Mutating a minibinder against a PIN domain protein

The target was a PIN domain-containing protein from Pseudomonadota, possibly a single domain of it: MTGFKALIPTIQGCPDQDDRHVIAAAYHCHADAIVTFNLKDFPPAALVPYGLETIHPDDFVRYQFDLDLAKVLESVRICRARLKNPPKSINDFLDTLEAQSLPKTVAELRRYSAIL

The starting binder was: NLKEKALIMYLLYTIASAFGRRNIIFALGYSIFKDENKERKKKGLPPLTLEEFKQAQGKKLHEIIEEAFFAFSASPEAAEKFIEKMADYLSSQ

Co-folded model of the target and the binder:
Amino acid sequence: MTGFKALIPTIQGCPDQDDRHVIAAAYHCHADAIVTFNLKDFPPAALVPYGLETIHPDDFVRYQFDLDLAKVLESVRICRARLKNPPKSINDFLDTLEAQSLPKTVAELRRYSAIL
Amino acid sequence: NLKEKALIMYLLYTIASAFGRRNIIFALGYSIFKDENKERKKKGLPPLTLEEFKQAQGKKLHEIIEEAFFAFSASPEAAEKFIEKMADYLSSQ
């Protein structure tokens, strides 16, 4: 039986050969997309044979906003509410997200700070 | 830092679960590994292998990083269990 690691040597097009295991894992799990900050590590030539695309995390969240704003806001509330050591204020939480490369998401979320 | 990156993973997985998205691999834990090797290169240190990096993170974070690739494709229960582990990790740090 061939595991996903057996696929790794056949994957071509990655600038960094160590990134092939990400593609192999995605294909093994029947994924449609890889969410990554490092889009250039996964050029289309490496992905198209496996039916994969990349999505930047900031765009992933924005796509979900477009589908159902209330559900995204509730998910954010749930995530912040579960953080207890230390609890994060909404401003500290949003500042953290912005610093970690989610500026477009944070710009939208700040409009709803009063209910988060 | 590692805690802040784990927070991003936690948020993204929570959103993915809420929308029923199961056909996505999140490579954020791998990005943390790549960043560590960039810093080691700046200091003139040899790069870590992925396995060495996982071992250095401690058991709880190692389990969280390892599960990130597979939890969302498995089942709703597996996804929820993984999200709870992330919340526990973030609360304990």
């Amino acid at each position: 039986m061939t595991g996903f690691k057996a696929l790794i040597p056949t994957i071509q097009g990655c600038p960094d050969q160590d990134d092939r295991h990400v593609i192999a894992a995605a294909y093994h799990c029947h994924a449609d997309a890889i969410v990554t900050f490092n889009l250039k590590d996964f050029p289309p030539a490496a992905l198209v044979p496996y039916g994969l695309e990349t999505i930047h995390p900031d765009d992933f969240v924005r796509y979900q906003f477009d589908l159902d704003l209330a559900k995204v806001l509730e998910s954010v509330r749930i995530c912040r509410a579960r953080l207890k050591n230390p609890p994060k204020s909404i401003n500290d939480f949003l500042d953290t997200l912005e610093a970690q490369s989610l500026p477009k998401t944070v710009a939208e979320l700040r409009r709803y700070s009063a209910i988060l | 830092n590692l805690k802040e990156k784990a927070l991003i993973m936690y948020l993204l997985y929570t959103i993915a679960s809420a929308f029923g998205r199961r056909n996505i691999i999140f490579a954020l834990g791998y990005s943390i590994f790549k960043d560590e090797n960039k810093e080691r290169k700046k200091k003139g240190l040899p790069p870590l292998t992925l396995e060495e990096f996982k071992q250095a993170q401690g058991k709880k974070l190692h389990e969280i990083i390892e599960e990130a690739f597979f939890a969302f494709s498995a089942s709703p229960e597996a996804a929820e269990k993984f999200i709870e582990k992330m919340a526990d990790y973030l609360s304990s740090q």

The structures and binding changes described here were predicted by computation, not observed in experiments.

1. F19M, in the binder's first helix, came out about even with the starting design in the prediction. The phenylalanine had rested against the target's Q64, L67, D68, K71 and V72, and methionine reached all of these but V72, which binder I15 picked up. A long, flexible, nonpolar side chain could apparently stand in for the ring. The starting design remained the baseline.

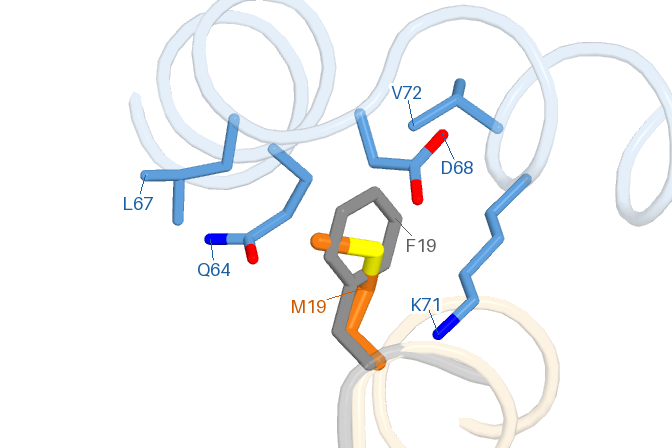
F19M beside target Q64, L67, D68, K71 and V72, with the old side chain gray, the new one orange and the target's residues blue. Here and below, any dashes link polar atoms that lie close in one sampled model; the text goes by what most predictions agree on, which may be fewer bonds.

2. L11R, K34E, F69W and E84D together brought a large predicted loss, and the mutant could not be placed reliably on the target. Binder L11, in the first helix, had sat among the target's nonpolar V76, C79 and L97, a poor place for a charge. Binder K34, in the second helix, had formed salt bridges with target D16, D19 and D41, which would repel a glutamate. Either clash could have been responsible, though the other mutations could not be ruled out.

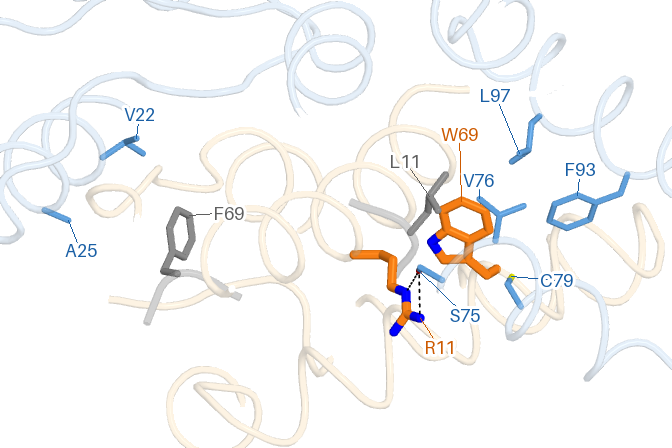
L11R and F69W with target V22, A25, S75, V76, C79, F93 and L97.

3. L11F with I25L gave a predicted gain. Phenylalanine kept leucine's partners and extended to the target's V61, F93, L102 and T105, suggesting that this hydrophobic pocket had room to spare. In the binder's strand, L25 preserved the backbone hydrogen bonds to target A33 and V35 and added a contact with target A25. The two mutations shared the credit, and this mutant became the baseline.

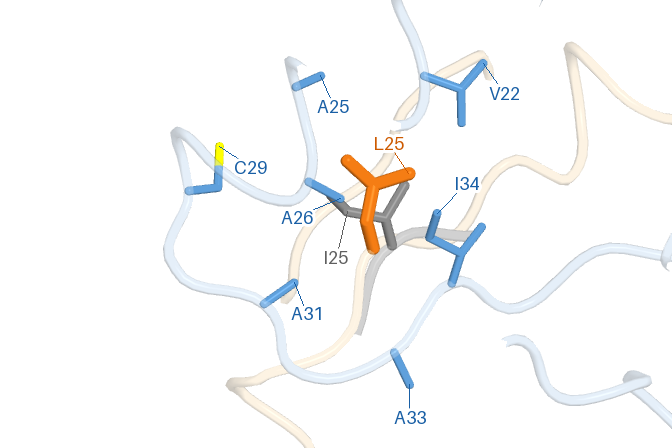
I25L with target V22, A25, A26, C29, A33 and I34.

4. The mutant carrying E4Q, A27N, E80I and L90S came out far behind in the prediction. In the binder's first helix, Q4 still hydrogen-bonded to target Q100 but left T96. Just past the strand, N27 put a polar amide against the target's nonpolar V22. In the fifth helix, I80 gave up a salt bridge to target R82, and the small S90 all but lost target L83. Several modest setbacks may have added up.

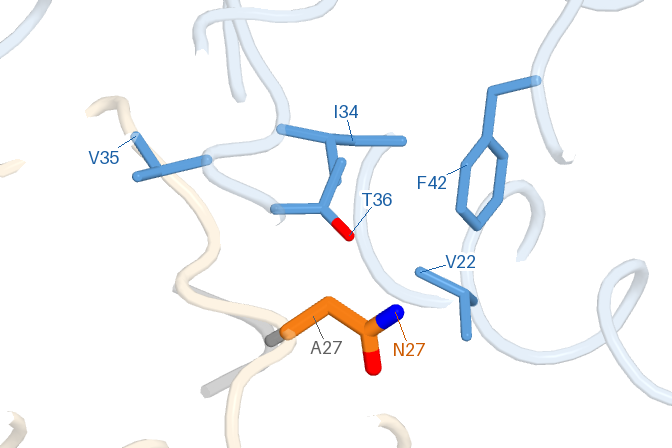
A27N with target V22, I34, V35, T36 and F42.

5. E80P and E84Q, both in the binder's fifth helix, were expected to hurt. Position 80 again lost its salt bridge to target R82, while Q84 made a hydrogen bond to that arginine, which E84 had only grazed. Removing negative charge near an arginine was a plausible cost, as was putting proline in a helix.

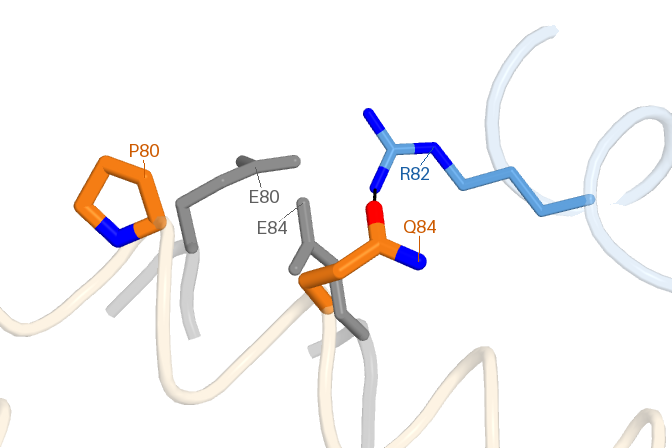
E80P and E84Q near target R82.

6. F19L on its own produced a predicted loss. Leucine held on to the target's Q64 and K71 but lost D68 and V72, and neighboring binder A18 lost its contact with K71. Since methionine had been tolerated here, the position seemed to need reach more than aromaticity, and the shorter, branched leucine fell short.

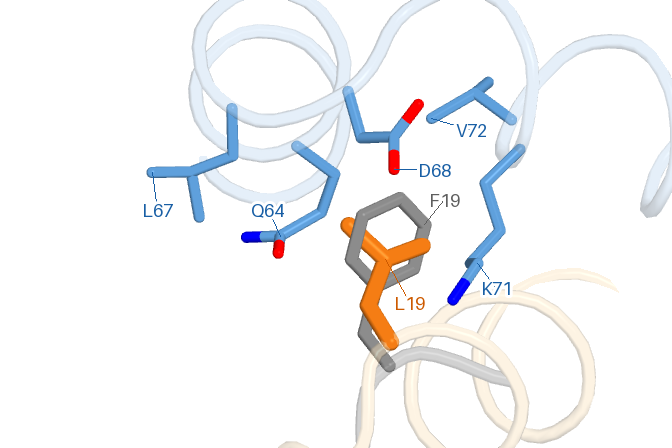
F19L with target Q64, L67, D68, K71 and V72.

7. Combining F11L, R21W, Y30P and S31G left the binder behind in the prediction. Leucine withdrew to the smaller patch of target V76, C79 and L97. In the second helix, P30 lost the tyrosine's hydrogen bond to target D19 and its contact with H21, and G31 lost the serine's hydrogen bonds to target T36, F37 and N38. Proline and glycine may also have unsettled that helix. W21, in the loop before the strand, retained the target's F60 and Q64, so it was the least obvious suspect.

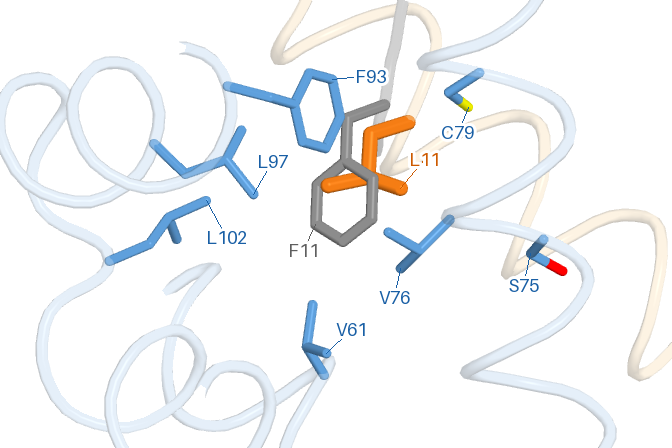
F11L with target V61, V76, C79, F93, L97 and L102.

8. R21Q was expected to hurt. The arginine had lain against target F60 and hydrogen-bonded to Q64, and glutamine kept only the F60 contact. Farther away, binder Y30 loosened from target D19 and H21. The contacts did not establish which difference, if any, mattered.

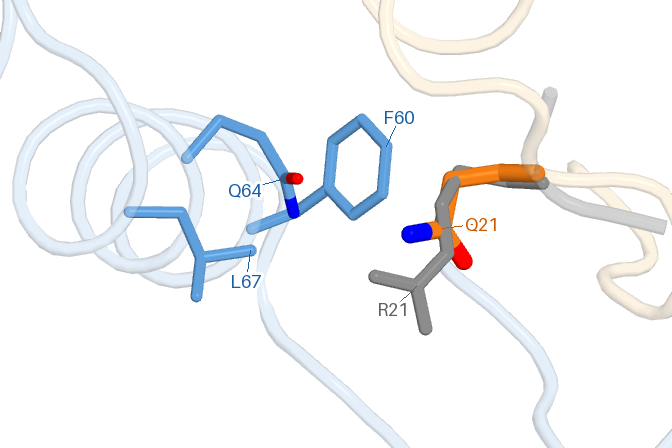
R21Q with target F60, Q64 and L67.

9. For L25A with A27S, the result was a predicted loss. Both binder residues maintained their backbone pairing with the target's strand, but the alanine no longer reached target A25. Serine touched target V22 and added hydrogen bonds to T36 and the backbone of V35. Those bonds evidently did not rescue the pair, perhaps because small side chains left this largely nonpolar surface poorly covered.

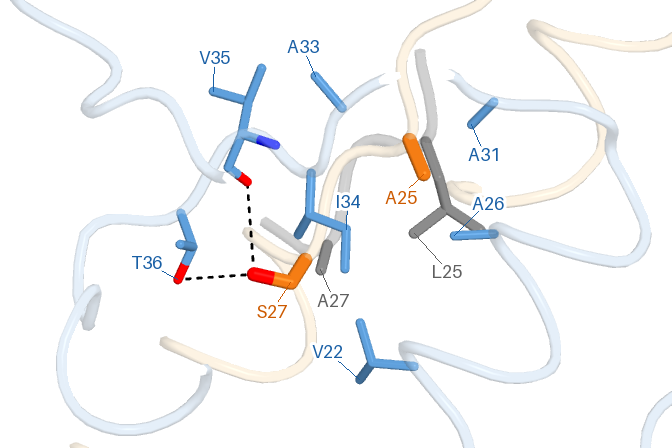
L25A and A27S with target V22, A26, A33, I34, V35 and T36.

10. R21K also came out behind in the prediction. Lysine preserved the positive charge and the contact with target F60, but not the hydrogen bond to Q64. Binder F70 and F72, in a distant loop, also shed contacts. Charge alone did not reproduce arginine's result, and the reason was unclear.

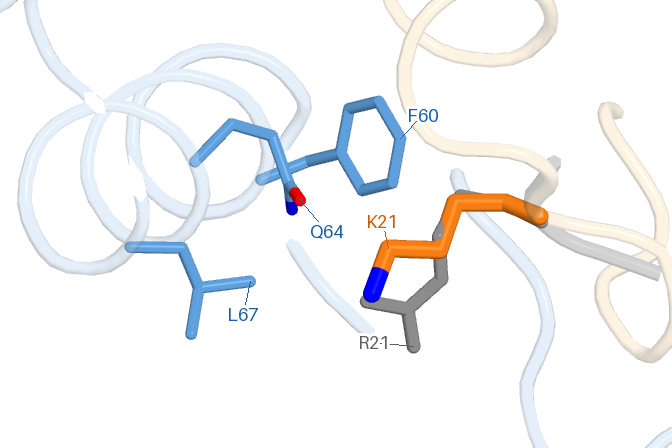
R21K with target F60, Q64 and L67.

11. S17H, A27I, F72L and E84D jointly yielded a predicted gain. Where binder A27 had offered only a backbone hydrogen bond to target V35, isoleucine also nestled against target V22, I34, T36 and F42. That nonpolar filling, which asparagine and serine had not supplied, was the likeliest contributor, although no mutant isolated it. D84 formed a salt bridge with target R82, H17 in the first helix made no lasting contact, and L72 let go of target C29 and A31. All four mutations entered the baseline.

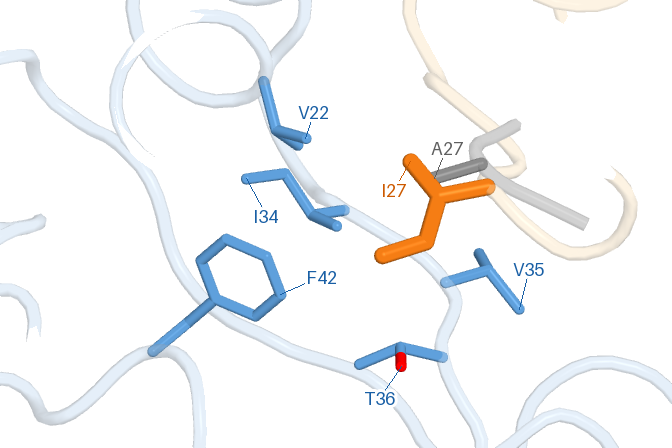
A27I with target V22, I34, V35, T36 and F42.

12. A predicted loss followed from E4P, F11L, D88E and L90F. Proline removed the binder's hydrogen bond to target Q100 and its contact with T96. Leucine at 11 touched target C79 but gave up V61 and L102, again suggesting an underfilled pocket. In the fifth helix, E88 lost the aspartate's salt bridge to target R82, while F90 simply took over the contact with target L83. The blame could not be assigned to one mutation.

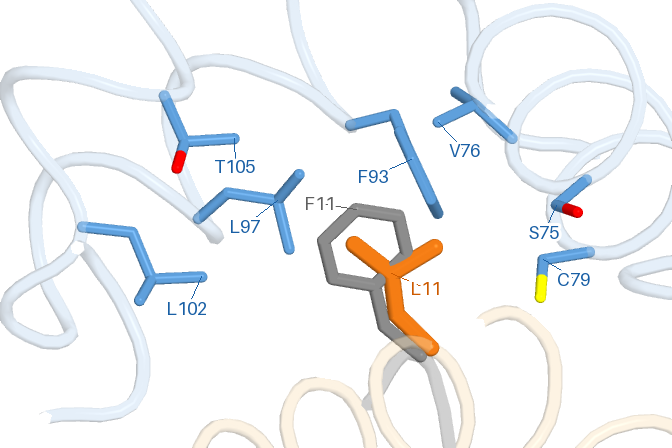
F11L with target V76, C79, F93, L97 and L102.

13. L12A, in the binder's first helix, was expected to hurt. Leucine had covered the target's P57, whereas alanine merely brushed F60. Because this was the only mutation, it suggested that even a small hydrophobic contact was worth keeping, though leucine may also have supported the binder's own fold.

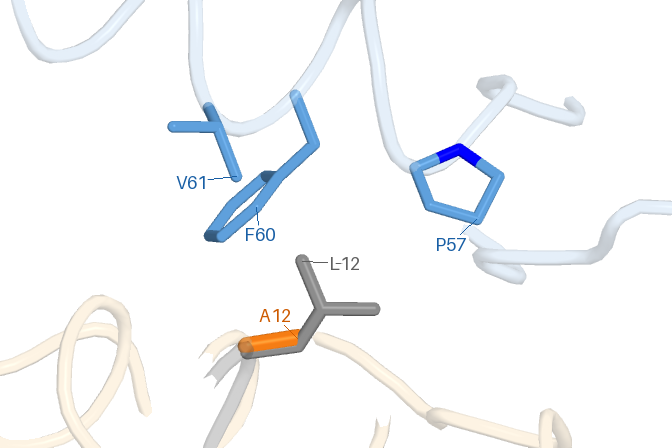
L12A with target P57, F60 and V61.

14. With E4L, F19S, F26L and F69I, the binder fell far behind in the prediction. L4 could not hydrogen-bond to target Q100, and S19 reached only Q64. In the binder's strand, L26 kept target V35 but lost F60, and in the later loop, I69 came away from target H21, V22 and A25. Replacing three aromatic rings with smaller side chains probably stripped away too much packing at once.

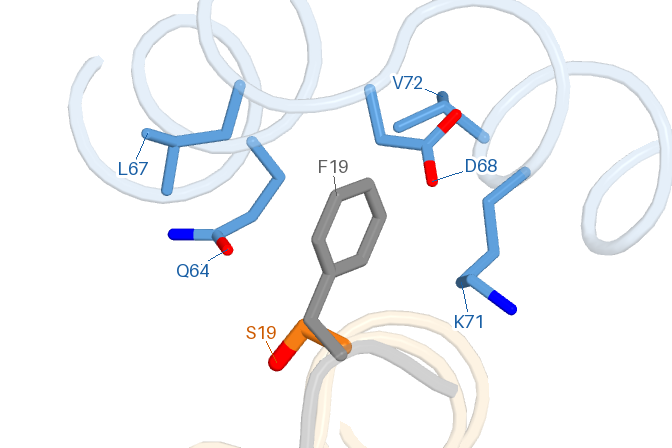
F19S with target Q64, L67, D68, K71 and V72.

15. A6M, in the binder's first helix, came out ahead in the prediction and was carried into the baseline. Neither alanine nor methionine made a persistent contact with the target, and nothing else at the interface changed, so the contacts offered no explanation. Better packing within the binder was one possibility.

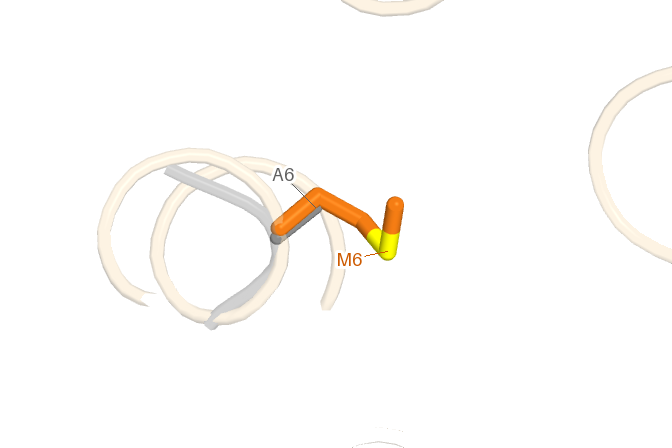
A6M, with no target residue close enough to be drawn.

16. R21L made essentially no predicted difference, and the baseline kept its arginine. Leucine stayed against target F60 without the hydrogen bond to Q64. That missing bond was therefore not a sufficient explanation for the glutamine and lysine results. Perhaps a nonpolar side chain beside F60 compensated in a way those polar ones could not.

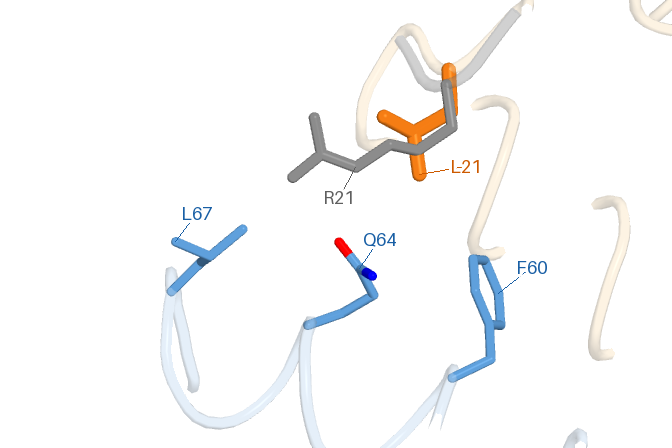
R21L with target F60, Q64 and L67.

17. L28R, in the binder's second helix, caused a large predicted loss. Arginine still touched the target's F37, as leucine had, and even gained a hydrogen bond to Q100, while binder I15 lost target F60. The likely trouble was a bulky, charged group at a hydrophobic contact, where the new bond would not repay the cost of shedding water.

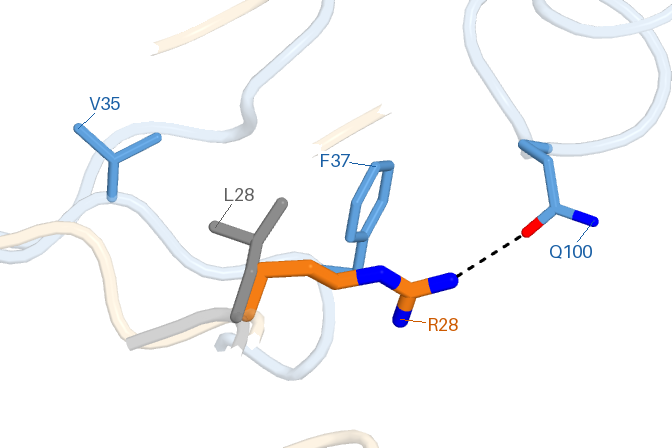
L28R with target V35, F37 and Q100.

18. N23W with S91H was expected to hurt. In the loop before the binder's strand, tryptophan kept the backbone hydrogen bond to target D32 and laid its ring against that acidic residue, an unpromising partner. Near the binder's end, histidine traded the serine's hydrogen bond to the backbone of target R82 for contact with K84. Extra bulk at these polar edges seemed to offer little, though the two effects could not be separated.

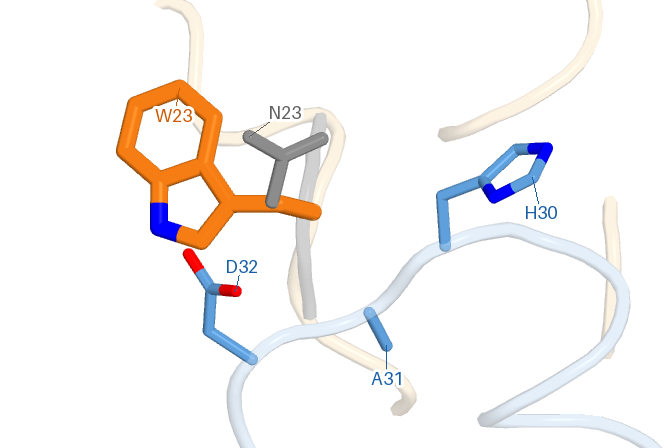
N23W with target H30, A31 and D32.

The best design was mutant 15, which carried A6M, L11F, S17H, I25L, A27I, F72L and E84D. It came out far ahead of the start in the prediction, with a confidently modelled interface.

Its sequence was: NLKEKMLIMYFLYTIAHAFGRRNILFILGYSIFKDENKERKKKGLPPLTLEEFKQAQGKKLHEIIEEAFFALSASPEAAEKFIDKMADYLSSQ

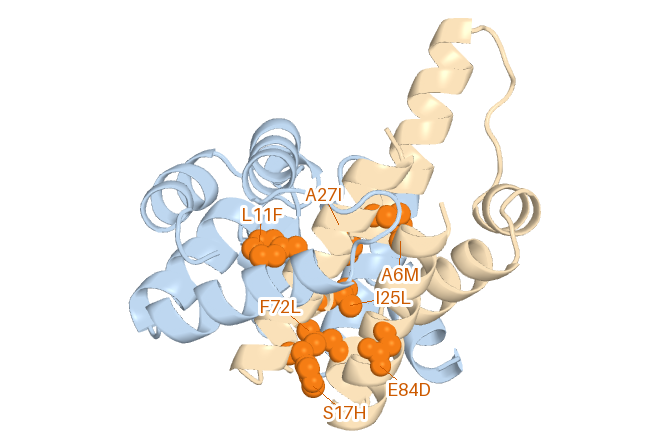
The whole final complex, with the target pale blue, the binder pale orange and the side chains that differ from the start as orange spheres.

Overall, the predictions favored a binder that laid a hydrophobic helix along the target and paired a strand with the target's A33 and V35. On the helix, they favored phenylalanine at binder position 11 for the pocket around target V76 and L97, leucine at 12 over target P57, and a long nonpolar side chain at 19. In and after the strand, the preferred set was binder L25, F26, I27 and L28, covering target V22, V35, F37 and F60. Arginine or leucine served at binder position 21, and methionine was preferred at 6 for reasons the contacts did not reveal.

Around this core, the best-predicted design kept binder E4 bonded to target Q100, Y30 and K34 facing the acidic patch around target D19, and aspartates at 84 and 88 beside target R82, although these positions were changed only in combinations. The predictions argued against putting charge into hydrophobic contacts, shrinking the side chains that filled them, introducing proline into the helices, and counting on a new hydrogen bond to make up for poorer nonpolar fit.